User: The target is a DUF4440 domain-containing protein from Mycobacteriales. What site does this 63-residue minibinder face?

Target: MDIEDEQDIAAVMTATTDLWRAHDMAAWGRYFTEDADFIAHSGLWWTSRRDNVEGHQDVPADVIAGKTHYTQQVESVAEVAPGVALVHTRWNWPDPEPGARDRAGVISYLLVQRDGRWLIRAAHNTRSR

Starting binder: MSDRRYRRIVAALRRKLRRYLGRDVSDERVRELLRAFGLESSDDLVDFFQNGGSIRELVRRAR

Predicted starting complex, target first:
Amino acid sequence: MDIEDEQDIAAVMTATTDLWRAHDMAAWGRYFTEDADFIAHSGLWWTSRRDNVEGHQDVPADVIAGKTHYTQQVESVAEVAPGVALVHTRWNWPDPEPGARDRAGVISYLLVQRDGRWLIRAAHNTRSR
Amino acid sequence: MSDRRYRRIVAALRRKLRRYLGRDVSDERVRELLRAFGLESSDDLVDFFQNGGSIRELVRRAR
Repeated sequence: MDIEDEQDIAAVMTATTDLWRAHDMAAWGRYFTEDADFIAHSGLWWTSRRDNVEGHQDVPADVIAGKTHYTQQVESVAEVAPGVALVHTRWNWPDPEPGARDRAGVISYLLVQRDGRWLIRAAHNTRSR
Repeated sequence: MSDRRYRRIVAALRRKLRRYLGRDVSDERVRELLRAFGLESSDDLVDFFQNGGSIRELVRRAR
């Protein structure tokens, strides 16, 4: 995988993390393919961009306010076939509410290159704490 | 225990449920729905919504 592809994949991860923090789920969703799979750490499984966006959009304001603390770091990137990348990230979501639990996890992403653009075809989230 | 945070989230959910149901829903009814699904603390609610939970999904699970 060349340096430009690595840079583009890193940019996808940065952009989606920023959009998640901003709760711009429509823009966040544009980084997924239309038929993307997203499996949340709870086991909920969204089978399209539309369902994934809708599943994450309508949440209480208290939860939205907490999204500003979310971070995600790329742990590994591997091109597993031409135009297909496996990406693992570690995310952290501290909760500033007194007595609240900090949360963290790992996401496996499958990215595909479509028309020179890297898009998320699948994401599988597992909470580590 | 943060009862204030829990009450704040319940009030928000009540407003959203009103839209889904087309009628007013009491805080007590919202809390009963949440208890039925084990969402009884602010941590439970945050967990649910941080990870793809939505009011639509909560209502679907109640049916």

Expert: The site combines acidic residues (E54, D58, D62, D95), an arginine cluster (R101, R103, R127) and nonpolar surfaces around P60 and W93. All structures and outcomes here are computational predictions, not measurements.

User: Does the binder substitution D43E improve on the start?

Expert: No, predicted binding is on a par, so the start remains the running best. In helix 3, D43 forms a salt bridge with target R103. The longer glutamate also reaches target R101 but approaches the like-charged D95, possibly cancelling the benefit.

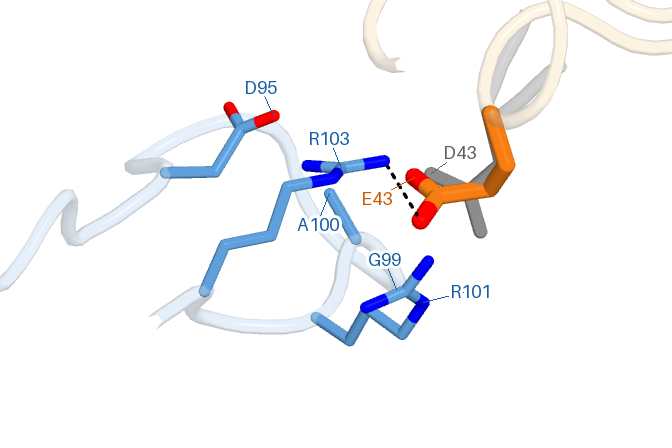
D43E, with the old side chain gray, the new one orange, and target D95, R101 and R103 blue. Only one of the repeated predictions is pictured each time, with dashes for its possible hydrogen bonds; only those that persist from model to model count as bonds in the text.

User: Should I expect R5E/Q50A/N51G to leave binding intact, or change it?

Expert: Expect a large change for the worse. Originally, binder R5 pairs with target D62 and D95, while Q50 and N51 touch target W93 and H41. The variant cannot be placed reliably, though charge repulsion at position 5 is a plausible cause.

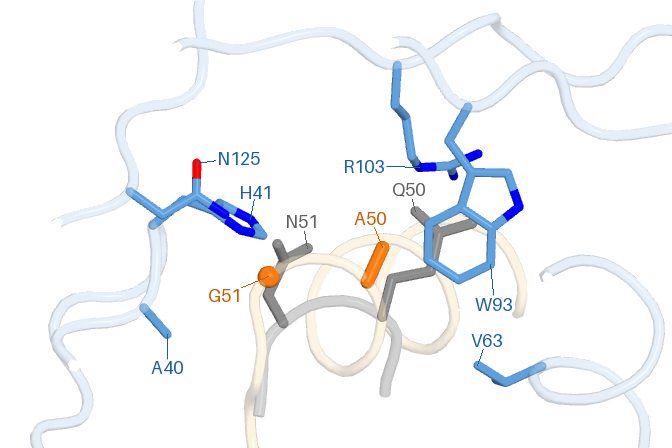
Q50A and N51G near target H41 and W93.

User: Gain, loss or no change from N51I?

Expert: No predicted change. Isoleucine trades a hydrogen bond to target H41 for packing against H41 and S42, suggesting that bond is dispensable.

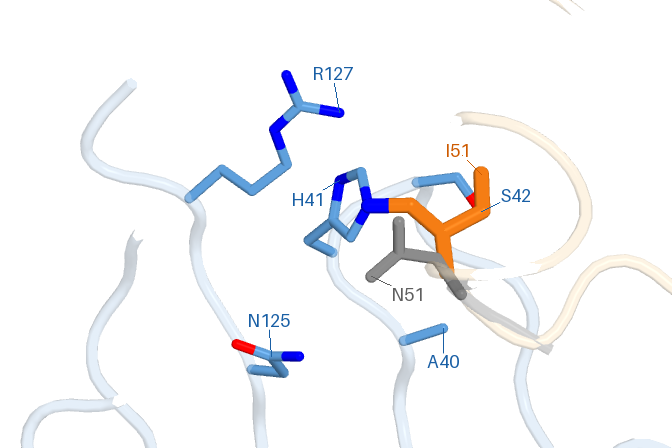
N51I near target H41 and S42.

User: Assess whether R5K/Q50A/N51G damages binding.

Expert: It doesn't; modelled binding is stable. Binder K5 keeps the salt bridge to target D95, A50 still touches target W93, and the G51 backbone hydrogen-bonds to target H41 and S42. Only position 5 separates this from the earlier triple variant, so positive charge there appears important.

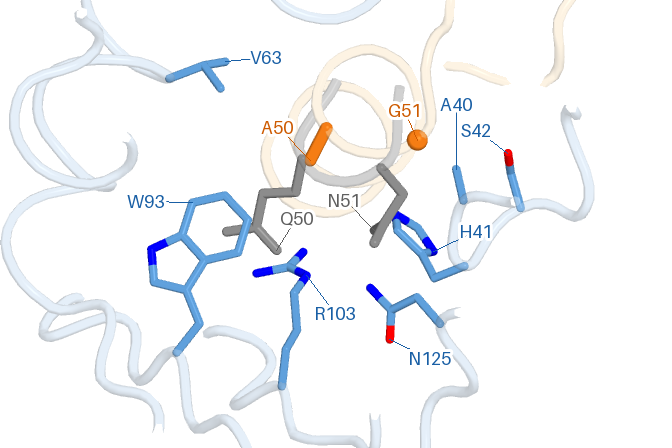
Q50A and N51G near target H41, S42 and W93.

User: If we swap in D43E/N51S/R60E, does the binder hold on any differently?

Expert: Yes, it is predicted to hold on better, and becomes the running best. Binder E43 bridges target R101 and R103, and the hydrogen bond from position 51 moves from target H41 to S42. Position 60, in helix 4, makes no lasting contact either way. D43E alone is neutral, but no single substitution can take the credit.

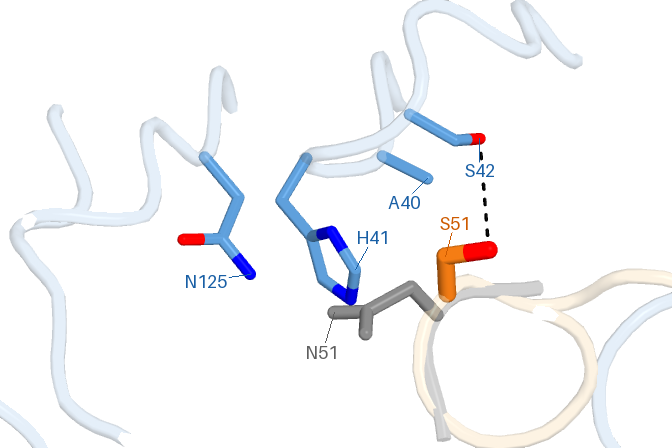
N51S near target H41 and S42.

User: Does Y20R/G53F/R61A bind less well than the running best?

Expert: Yes, less well in the predictions. Binder R20 replaces a hydrogen bond to target D58 with a salt bridge, loop residue F53 meets target L44, and position 61 stays off the interface. Elsewhere, binder E43 loses both salt bridges and R5 loses its bridge to target D62, which may outweigh the additions.

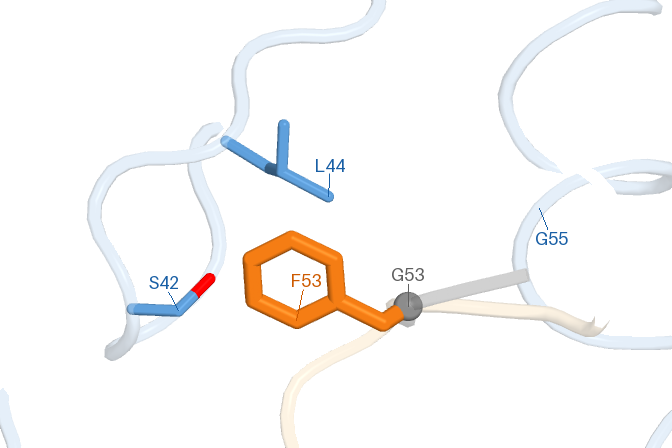
G53F near target S42, L44 and G55.

User: Compared with the running best, does G52P improve binding?

Expert: No, predicted binding declines. The loop glycine only grazes target W46, G55 and H56. Proline rests against them, but binder R56 loses its salt bridge to target E54. The loop may need glycine's backbone freedom.

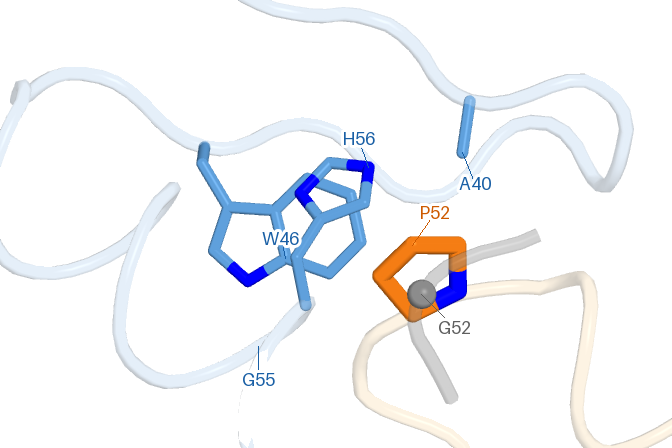
G52P near target W46, G55 and H56.

User: Should I expect F49W to preserve binding, or change it?

Expert: Change it, much for the worse, by prediction. F49, in helix 3, nestles against target V59, P60 and V63 in the starting complex. Tryptophan yields no dependable binding arrangement, perhaps because its larger ring does not fit.

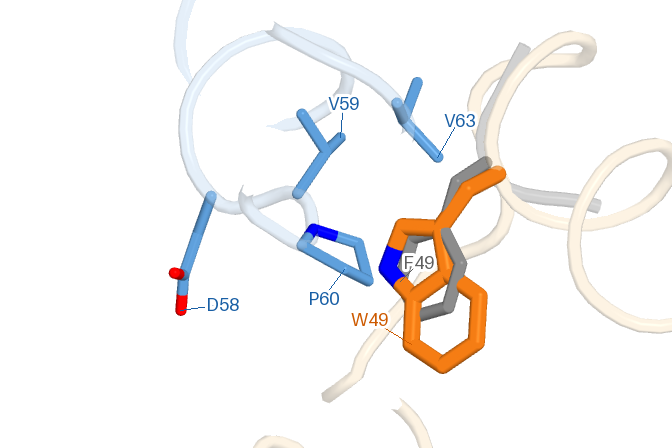
F49W near target V59, P60 and V63.

User: Gain, loss or no change from Q50R?

Expert: A predicted loss. Arginine keeps glutamine's contact with target W93 and adds a hydrogen bond to its backbone. However, it brings positive charge near target R103, probably costing more than the bond returns.

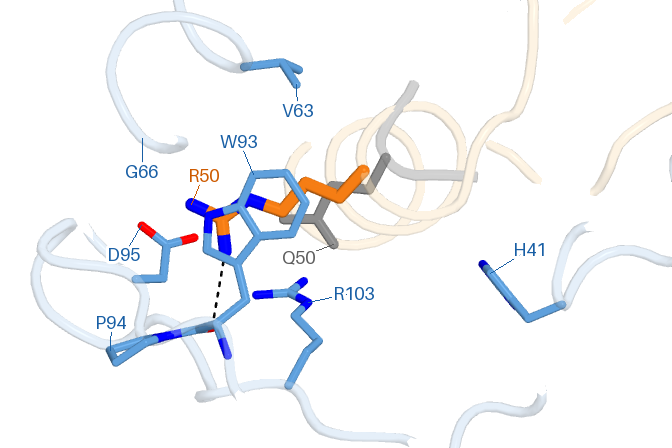
Q50R near target W93 and R103.

User: Assess whether K16A/Y20R/Q50R damages binding.

Expert: It does; computed binding suffers greatly. In helix 1, alanine removes K16's salt bridge to target D58, although R20 forms one. Binder R50 again sits near target R103. The loss exceeds that of Q50R alone, suggesting the helix 1 pair adds harm.

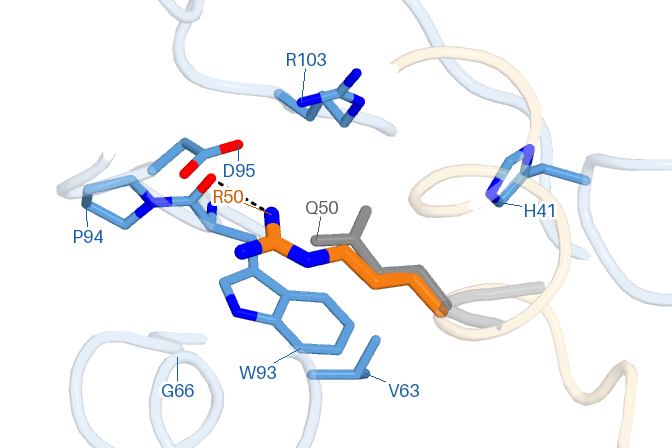
Q50R near target W93, D95 and R103.

User: With A12D, does the binder hold on any differently?

Expert: Yes, it holds on better in the model, and D12 joins the running best. Alanine has no steady partner, whereas aspartate touches target P60 and hydrogen-bonds to the backbone of A61, plausibly giving helix 1 another anchor.

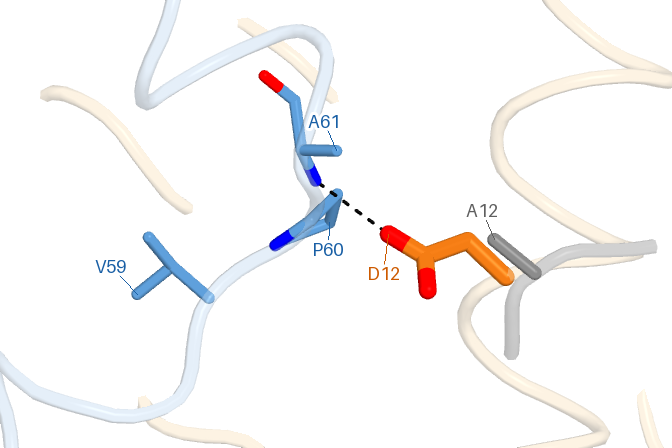
A12D near target P60 and A61.

User: Does R5N bind less well than the running best?

Expert: Yes, it is predicted to bind far less well. Binder R5 bridges target D62 and D95 and lies against E97. With asparagine, the complex has no trustworthy placement. A short, neutral side chain presumably cannot secure this acidic patch.

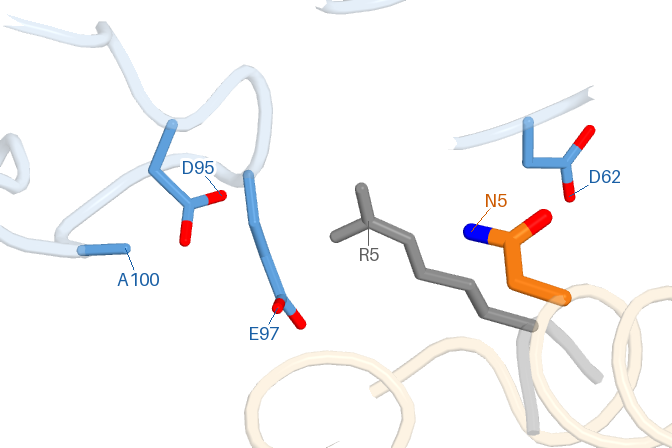
R5N near target D62, D95 and E97.

User: Does G53F/V59A improve on the running best?

Expert: Yes, predicted binding improves, and both substitutions carry forward. Where glycine only brushes the surface, F53 lies against target D58 and V59 and forms a backbone hydrogen bond with G55. Binder position 59 has no steady contact before or after. Binder S51 gains a hydrogen bond to target H56, while K16 and Y20 lose their polar links to target D58. F53 sits differently than in Y20R/G53F/R61A, so its value may depend on the accompanying substitutions.

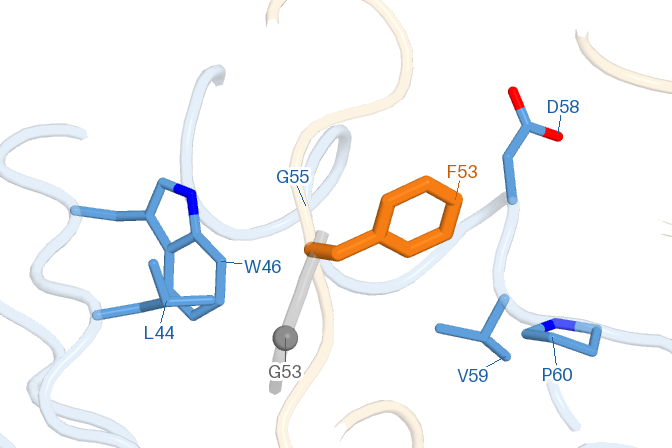
G53F near target G55, D58 and V59.

User: Should I expect D47W/F49L to leave binding intact?

Expert: No, expect it to weaken greatly. Binder W47 packs against target H41, S42, R103 and R127 but gives up aspartate's salt bridges to the arginine cluster. L49 still touches target P60. The lost charge seems the likelier cause, though neither substitution is tested alone.

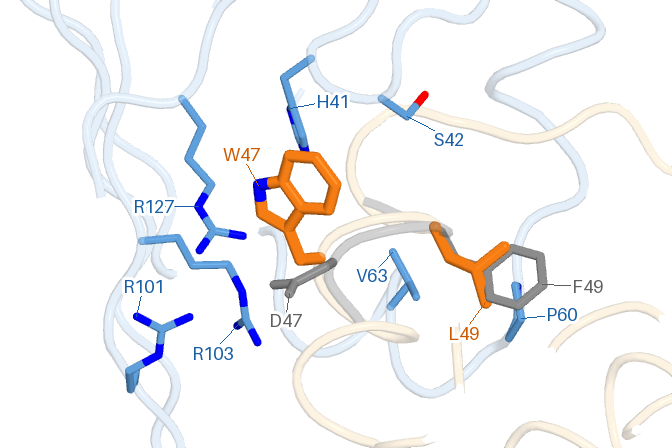
D47W and F49L near target P60, R101, R103 and R127.

User: Gain, loss or no change from D12I/Q50F/F53Y?

Expert: A large predicted loss. Binder I12 loses the hydrogen bond to target A61, and Y53 leaves target G55, D58 and V59 for L44. Binder F50 reaches beyond target W93 to W20, Y70 and W91, but that aromatic packing apparently cannot compensate.

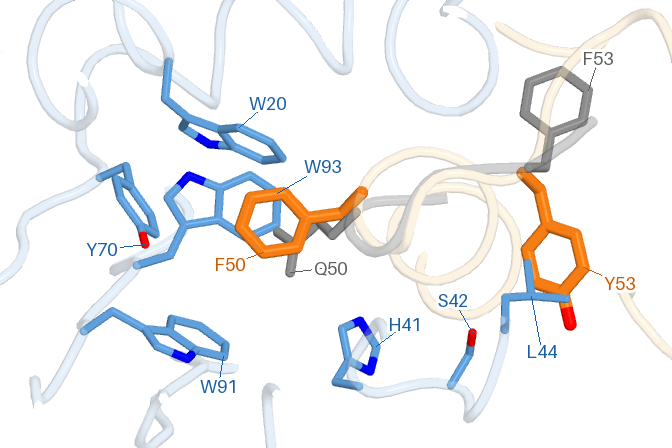
Q50F and F53Y near target W20, L44, Y70, W91 and W93.

User: Assess whether R5E/Q50V/F53Y damages binding.

Expert: It does; predicted binding suffers badly. Binder E5 loses arginine's salt bridges and faces like charges on target D62 and E97. V50 keeps contact with target W93, while Y53 shifts to target S42 and L44. Repulsion fits the earlier results at position 5, but the other substitutions may contribute.

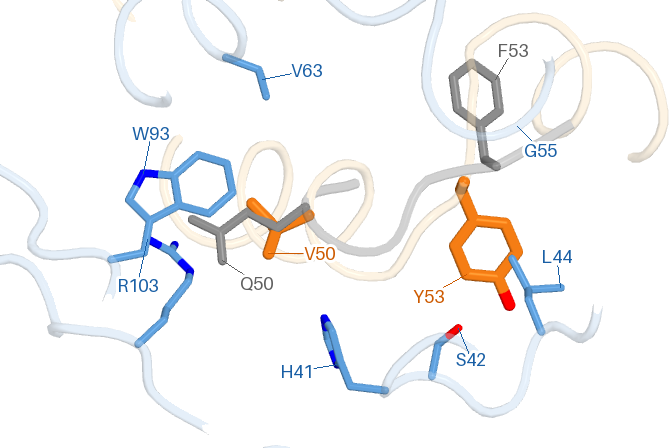
Q50V and F53Y near target S42, L44, W93 and R103.

User: Which design is best overall?

Expert: The one carrying A12D/D43E/N51S/G53F/V59A/R60E. It is predicted to bind far better than the start, with a confidently modelled interface.

Final binder: MSDRRYRRIVADLRRKLRRYLGRDVSDERVRELLRAFGLESSEDLVDFFQSGFSIRELAERAR

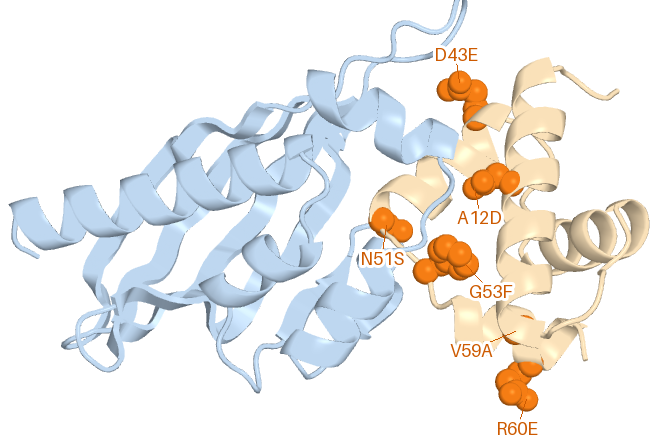
The final complex, with the target pale blue, the binder pale orange and side chains that differ from the start as orange spheres.

User: What does this target want from a binder?

Expert: The predictions favor complementary charges. Positive binder residues serve the acidic patches: R5 meets target D62 and D95, R8 meets target D62, and R56 meets target E54. Acidic side chains at binder positions 43 and 47 engage the arginine cluster.

They also favor nonpolar packing around target P60, supplied by binder I9, L13 and F49, with D12 hydrogen-bonding to the neighbouring target backbone. Further along the binder, the favored arrangement is neutral Q50 against target W93, small polar S51, flexible G52, and F53 against target D58 and V59, although S51 and F53 are only tested in combinations.

The predictions argue against removing the positive charge at binder position 5, or placing tryptophan at 49, arginine at 50 or proline at 52. Tryptophan at 47 and tyrosine at 53 are also suspect. Extra contacts seem a poor trade when they disturb the charge pairing.